# Nanobody variants against 7,8-dihydroneopterin aldolase

The nanobody covered a largely helical surface of bacterial 7,8-dihydroneopterin aldolase, where hydrophobic and small residues lay among charged side chains beside a loop. All structures and binding outcomes described here were predicted by computation, and none was measured experimentally.

Target sequence: MGQDKIILAGLEFYGFHGNHPAEQQLGQPFIVDLELYLDLEPAGRTDALEATVNYGQVYRLVQEIVTGRPYKLLEALAAAISDGILAGFPVDEVLVRVKKPRAPLPGSFDYAAVEIRRRRKE

Starting nanobody, numbered sequentially rather than by an antibody scheme: EVQLVESGGGVVQPGGSLRLSCAASGFTISGFMLYWYRQAAGIERELIASIIGSDIKYYVDSVKGRFTISRDNSENTMYLQMNSLRAEDTGLYYCAANPLGGGYPPEDYWGQGTLVTVSS

A model of the two together, with the target as the first chain:
């Protein structure tokens, strides 16, 4: 059996995360991608809502975290999202990527990002 | 200084109900993930319910539909409403907390437990 997952990609919110004072005062967009790992075969067989994850509720959790208290590091923001998902939903593993398309770096680039992967009972 | 104190445990017949409380002091629960764990005799503590963010709730299958976790930020207290209790629900019930980003499972903030006994 492969690694079944639910994907939520491109979740964009405005937040005040960052180590620079300008980021903390003015804010910027943050983009979150998620991969939620769990066995999807029961949901596919039974068509039962209780056999899967309500990704609308996942969206609301991520929104709450990203638009809530500011974090200085993307690593800390990503860890908070990961912790919330693992504590709040019946997933075995989560991949969280937080993108900062307007990171204050010299030069031209598409985005800076942190990606973490966490399992239950790590 | 930081404390979680459980209350509301007791003896109840099968099919009965209890409401557990977890009062927090030394910190404000609104920025925390909150949990109820249960420990039956001879078994490791198991997560049974959690509440994250404003109202995202998780339950293990064995209590889903019978137990409801909630919180009241103005009283700095979390609750577990337990209905349709069964003998297998007997155990010591703990509340736990950690800040968002503080890691899962929680390590640092635990109550001392309240005993629930379901027997005829």
């Amino acid at each position: 059996m492969g690694q079944d997952k639910i994907i939520l990609a491109g979740l964009e919110f405005y937040g005040f995360h960052g180590n620079h004072p300008a980021e903390q005062q003015l804010g910027q967009p943050f983009i979150v991608d998620l991969e939620l790992y769990l066995d999807l075969e029961p949901a596919g067989r039974t068509d039962a809502l209780e056999a899967t994850v309500n990704y609308g509720q996942v969206y609301r959790l991520v929104q709450e975290i990203v638009t809530g208290r500011p974090y200085k590091l993307l690593e800390a923001l990503a860890a908070a999202i990961s912790d919330g998902i693992l504590a709040g939903f019946p997933v075995d593993e989560v991949l969280v990527r937080v993108k900062k398309p307007r990171a204050p770096l010299p030069g031209s680039f598409d985005y800076a990002a942190v990606e973490i992967r966490r399992r239950r009972k790590e | 200084e930081v404390q979680l104190v459980e209350s509301g445990g007791g003896v109840v017949q099968p099919g009965g109900s209890l409401r557990l409380s977890c009062a927090a002091s030394g910190f404000t629960i609104s920025g925390f993930m909150l949990y109820w764990y249960r420990q039956a005799a001879g078994i490791e503590r198991e997560l049974i319910a959690s509440i994250i963010g404003s109202d995202i709730k998780y339950y293990v299958d064995s209590v889903k539909g019978r137990f409801t976790i909630s919180r009241d930020n103005s009283e700095n207290t979390m609750y577990l409403q337990m209905n349709s209790l069964r003998a297998e629900d007997t155990g010591l019930y703990y509340c736990a907390a950690n800040p968002l980003g503080g890691g899962y499972p929680p390590e640092d903030y635990w109550g001392q437990g309240t005993l629930v006994t379901v027997s005829s």

In the binder's CDR1, M33 and Y35 rested against target D83 and A87, respectively. CDR2 spanned target R60, L61, E64 and the stretch from A87 to P90. In CDR3, L100 met target I65, Y104 met A87, and the backbone of G101 to G103 hydrogen-bonded to D83. Each variant was built on the current lead, the best design up to that point.

## 1. M33I+G103D

The predicted effect of M33I+G103D on binding was unfavorable. Both original residues had contacted target D83, and the variant could not be placed reliably. An aspartate may have repelled D83, although its effect could not be separated from that of M33I.

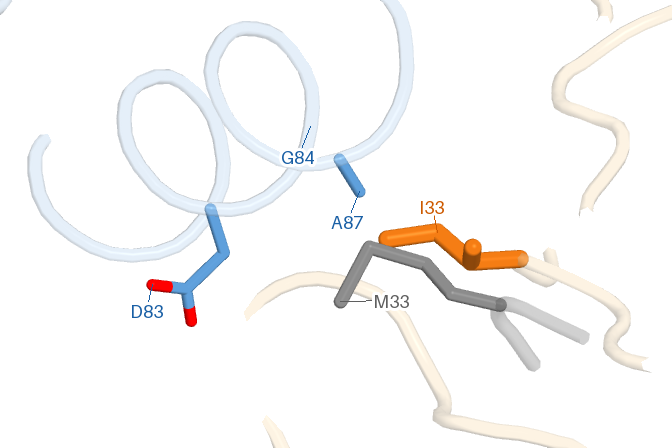
M33I near target D83, G84 and A87, with the old side chain gray, the new one orange and target residues blue. Here and below, any dashes link polar atoms that lie close in one sampled model; the discussion ignores those that don't recur across predictions.

## 2. S54K

S54K pushed predicted binding downward. Binder S54 had hydrogen-bonded to target E64 through both backbone and side chain. Lysine could in principle pair with that glutamate, but no dependable pose emerged; its length perhaps suited the close approach poorly.

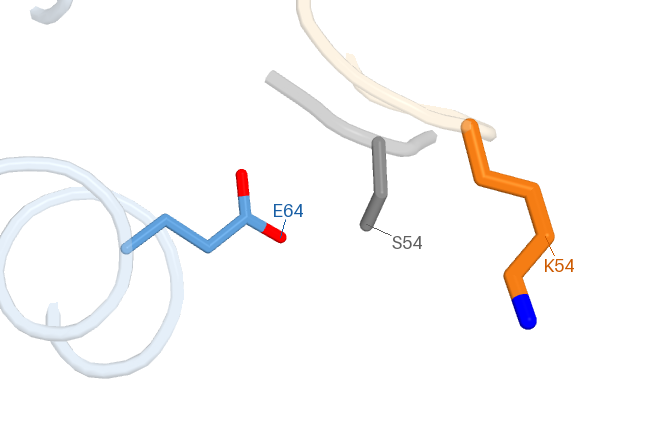
S54K beside target E64.

## 3. Y58W

With Y58W, the binder was predicted to be looser than the current lead. The tyrosine had lain against target G88 and P90. The tryptophan's placement was uncertain, but its larger ring may have fitted poorly where the helix gave way to a loop.

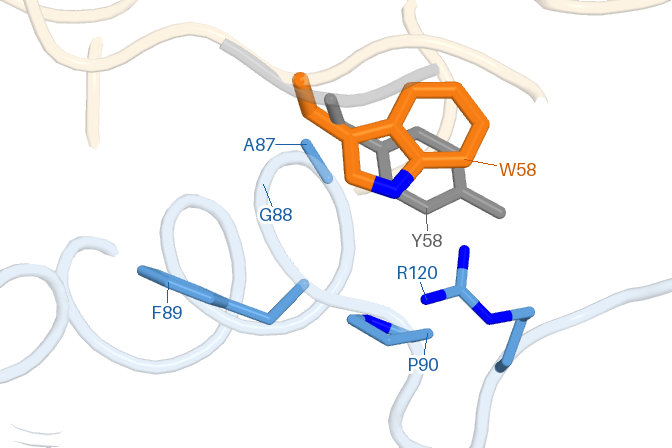
Y58W with target G88, F89, P90 and R120.

## 4. S54Y+L100W+G103K

When S54Y+L100W+G103K was introduced, computed binding went down. The original residues had contacted target E64, I65 and D83, respectively. All three replacements added bulk, so crowding was plausible, but there was no reliable pose and no way to single out one mutation.

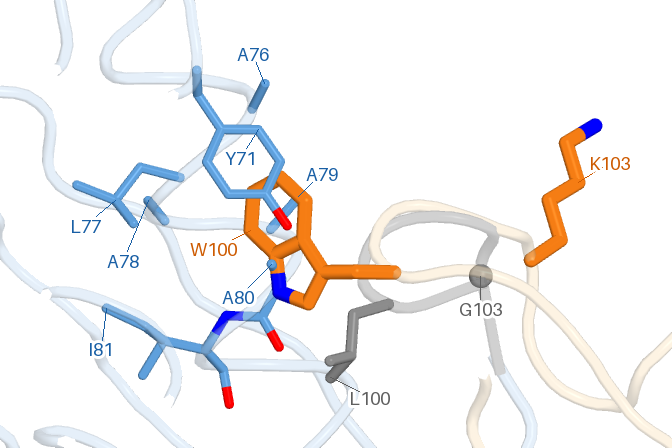
L100W and G103K overlaid on the earlier pose, near target Y71 and A76 to I81.

## 5. S54D+G101I

S54D+G101I had an unfavorable effect on modelled binding. One mutation put an acid in place of a hydrogen-bond partner of target E64, and the other added a branched side chain where the backbone had bonded to D83. Repulsion or reduced loop flexibility could have been responsible, though the new contacts were unresolved.

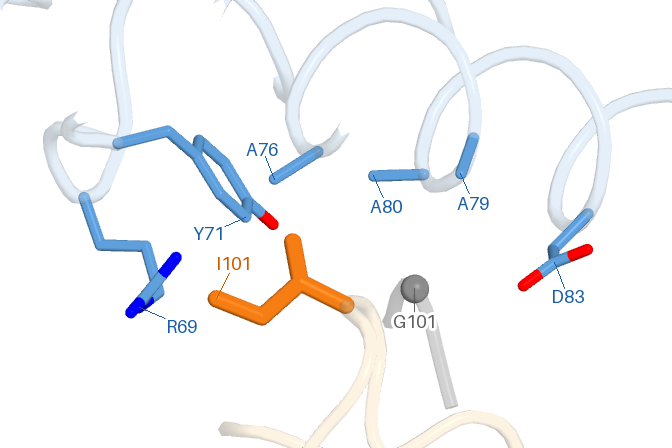
G101I overlaid on the earlier pose, near target Y71, A80 and D83.

## 6. I52F

I52F moved expected binding downward. Binder I52 had sat against target L61 and A87. Phenylalanine preserved the hydrophobic character but gave no trustworthy pose, suggesting that shape also mattered here.

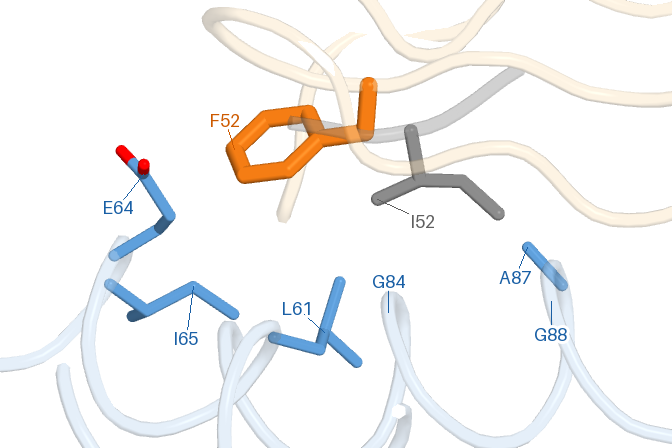
I52F among target L61, E64, I65 and A87.

## 7. I52S+S54V

The I52S+S54V variant was modelled as a looser binder than the current lead, which remained the starting design. Its contacts could not be assigned. Serine presumably offered less nonpolar surface to target L61 and A87, while valine lacked the hydroxyl that had bonded to E64.

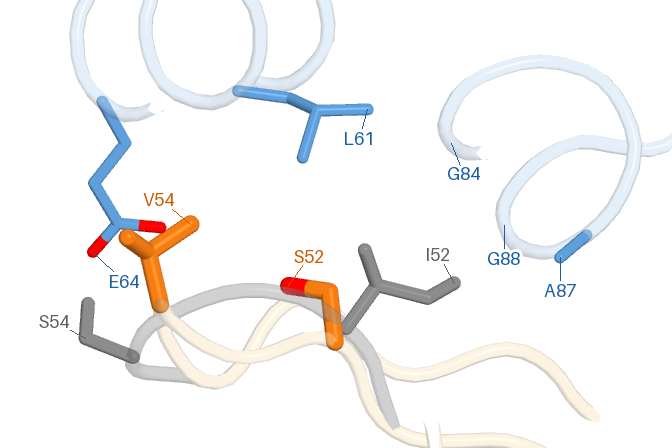
I52S+S54V overlaid on the earlier pose, with target L61, E64 and A87.

## 8. G53F+L100I+E107K

When G53F+L100I+E107K was made, predicted binding rose greatly, and this variant became the current lead. Binder G53 had only grazed target E64, whereas F53 lay against R60, L61 and E64. Binder I100 kept the leucine's contact with I65 and also reached E64. Position 107 made no persistent target contact in either form.

The pose shifted as well. Binder D55 and G101 gained backbone hydrogen bonds to target Q57 and Y71, respectively, and binder Y58 reached R120. Meanwhile, binder M33 left D83, and S54 lost its hydrogen bonds to E64. The new ring probably helped by covering L61 and the aliphatic stems of its charged neighbors, but no mutation was tested alone.

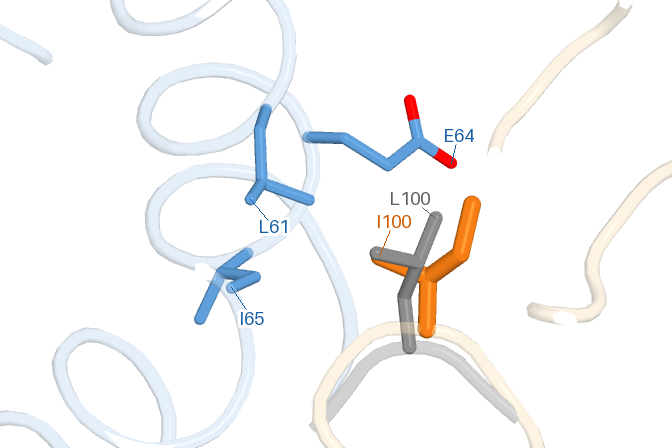
L100I with target L61, E64 and I65, the earlier binder overlaid on the variant's pose.

## 9. I52M+F53Y+Y58E

The computed effect of I52M+F53Y+Y58E was strongly unfavorable. Binder I52 and F53 had shared target L61, while Y58 had covered G88, F89, P90 and R120. No reliable pose remained. Exchanging that ring for glutamate may have sacrificed packing, although the flexible methionine or the added hydroxyl at 53 could also have contributed.

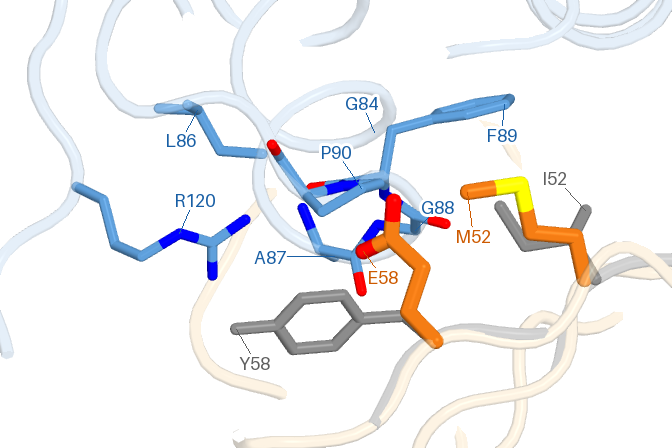
Y58E and I52M overlaid on the earlier pose, near target A87 to P90 and R120.

## 10. I56L

I56L drove predicted binding sharply downward. Binder I56 had contacted target Q57 and F89, and the leucine could not be located with confidence. Branching close to the backbone may have been important, but the contacts did not explain so large a loss from an isomer.

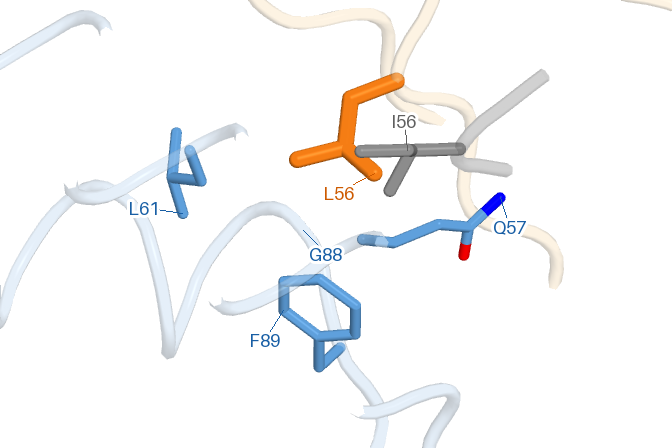
I56L with target Q57, L61, G88 and F89.

## 11. M33D+D55F+K57E

With M33D+D55F+K57E, the binder was expected to be far looser than the current lead. In the lead, M33 rested on target G84 and A87, D55 formed a salt bridge with R60, and K57 skimmed G88. The variant's pose was uncertain, but phenylalanine could not preserve the salt bridge, and aspartate at 33 probably suited its nonpolar surroundings poorly.

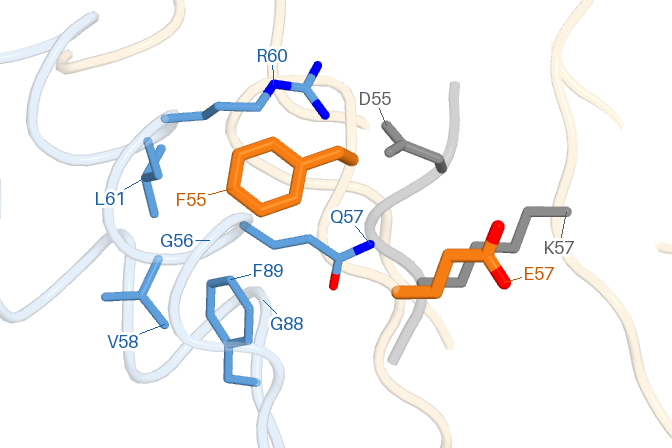
D55F and K57E overlaid on the earlier pose, near target Q57, R60 and G88.

## 12. Y35F+S50L+Y58F

On introducing Y35F+S50L+Y58F, modelled binding fell steeply. Binder Y35 had leaned on target A87, S50 had hydrogen-bonded to the A87 backbone, and Y58 had covered the adjoining loop. Each mutation removed a hydroxyl, and no dependable pose resulted. Replacing the serine's bond with leucine's bulk was one plausible cause.

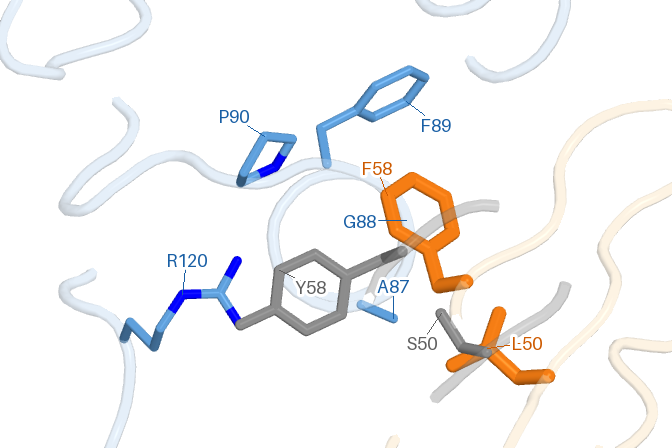
Y58F and S50L with target A87 to P90 and R120.

## 13. S50W+F53Y+K57T

S50W+F53Y+K57T was strongly unfavorable for predicted binding. The original residues had touched target A87, the patch around L61 and, marginally, G88; the new contacts were unresolved. Tryptophan may have been too large for the serine's place. F53Y had now appeared in two much poorer variants, but never alone.

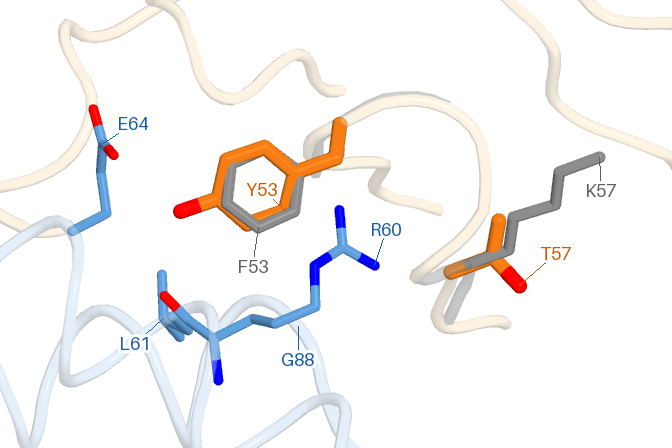
F53Y and K57T overlaid on the earlier pose, with target R60, L61, E64 and G88.

## 14. Y104F

Y104F pushed computed binding upward and was carried into the current lead. Binder F104 retained the tyrosine's backbone hydrogen bond to target D83 and its packing against D83 and A87, and additionally reached L86. Removing the hydroxyl probably let the ring settle against this nonpolar part of the helix.

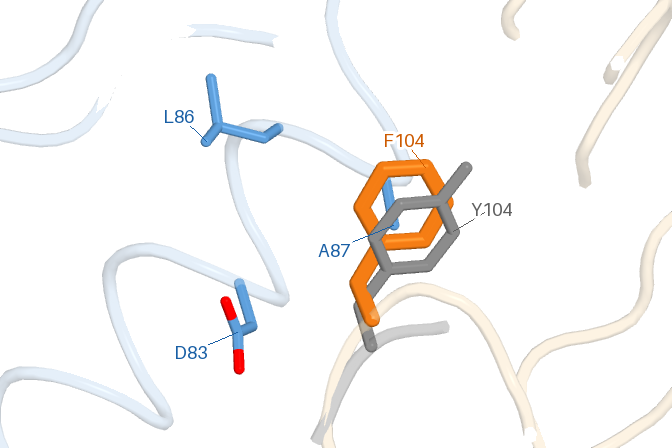
Y104F with target D83, L86 and A87.

## 15. G103K+K107E

With G103K+K107E, the binder was predicted to be tighter than the current lead and replaced it. Binder position 103, which no longer hydrogen-bonded to target D83, only brushed it as either glycine or lysine. Position 107 regained its starting glutamate, still without a lasting contact. The contacts therefore did not explain the gain, although longer-range attraction between K103 and D83 was possible. G103K had also occurred in the poorer variant 4, with different companions and before the pose shifted.

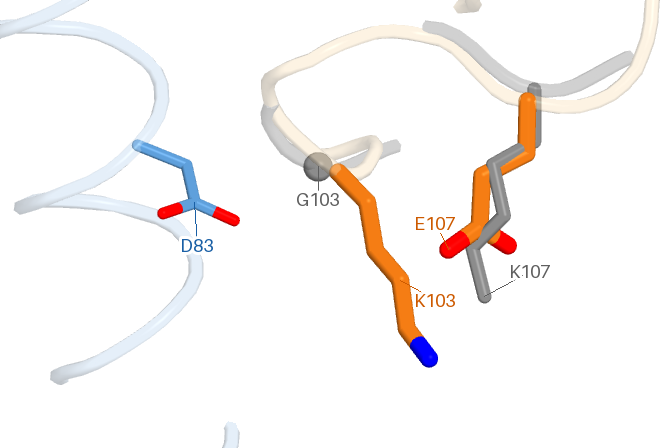
G103K+K107E with target D83.

## The resulting design and the target's preferences

Variant 15 was the best design overall, with predicted binding far better than that of the start. Its net mutations were G53F+L100I+G103K+Y104F.

Final sequence: EVQLVESGGGVVQPGGSLRLSCAASGFTISGFMLYWYRQAAGIERELIASIIFSDIKYYVDSVKGRFTISRDNSENTMYLQMNSLRAEDTGLYYCAANPIGGKFPPEDYWGQGTLVTVSS

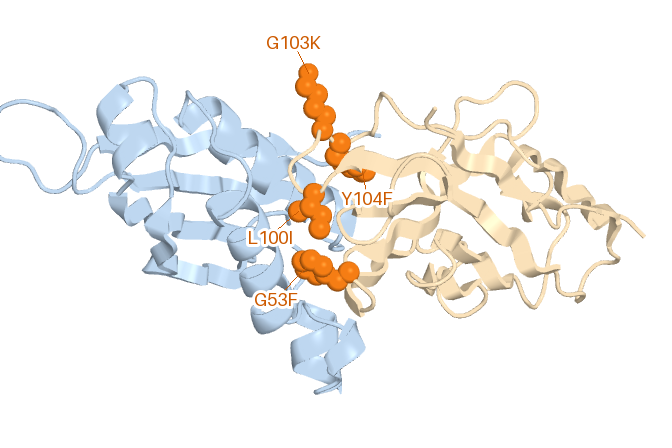
The final complex, with the target pale blue, the binder pale orange and side chains that differ from the start as orange spheres.

The confidently modelled final interface rested largely on CDR2. There the predictions favored isoleucine at binder position 52 against target L61, phenylalanine at 53 across R60, L61 and E64, isoleucine at 56 against Q57, G88 and F89, and tyrosine at 58 over G88 to P90 and R120. Short polar residues complemented this packing: binder S50 bonded to the A87 backbone, and D55 engaged Q57 and R60. Elsewhere, the favored design placed binder Y35 on target A87, I100 on E64, the G101 backbone at Y71, and a nonpolar ring at 104 against D83, L86 and A87.

Single mutations argued against larger aromatics at binder positions 52 and 58, leucine at 56 and, in the starting pose, lysine at 54. Less directly, the combined variants cautioned against bulk at 50 or 101, an acid at 33 or 103, and loss of the aspartate at 55.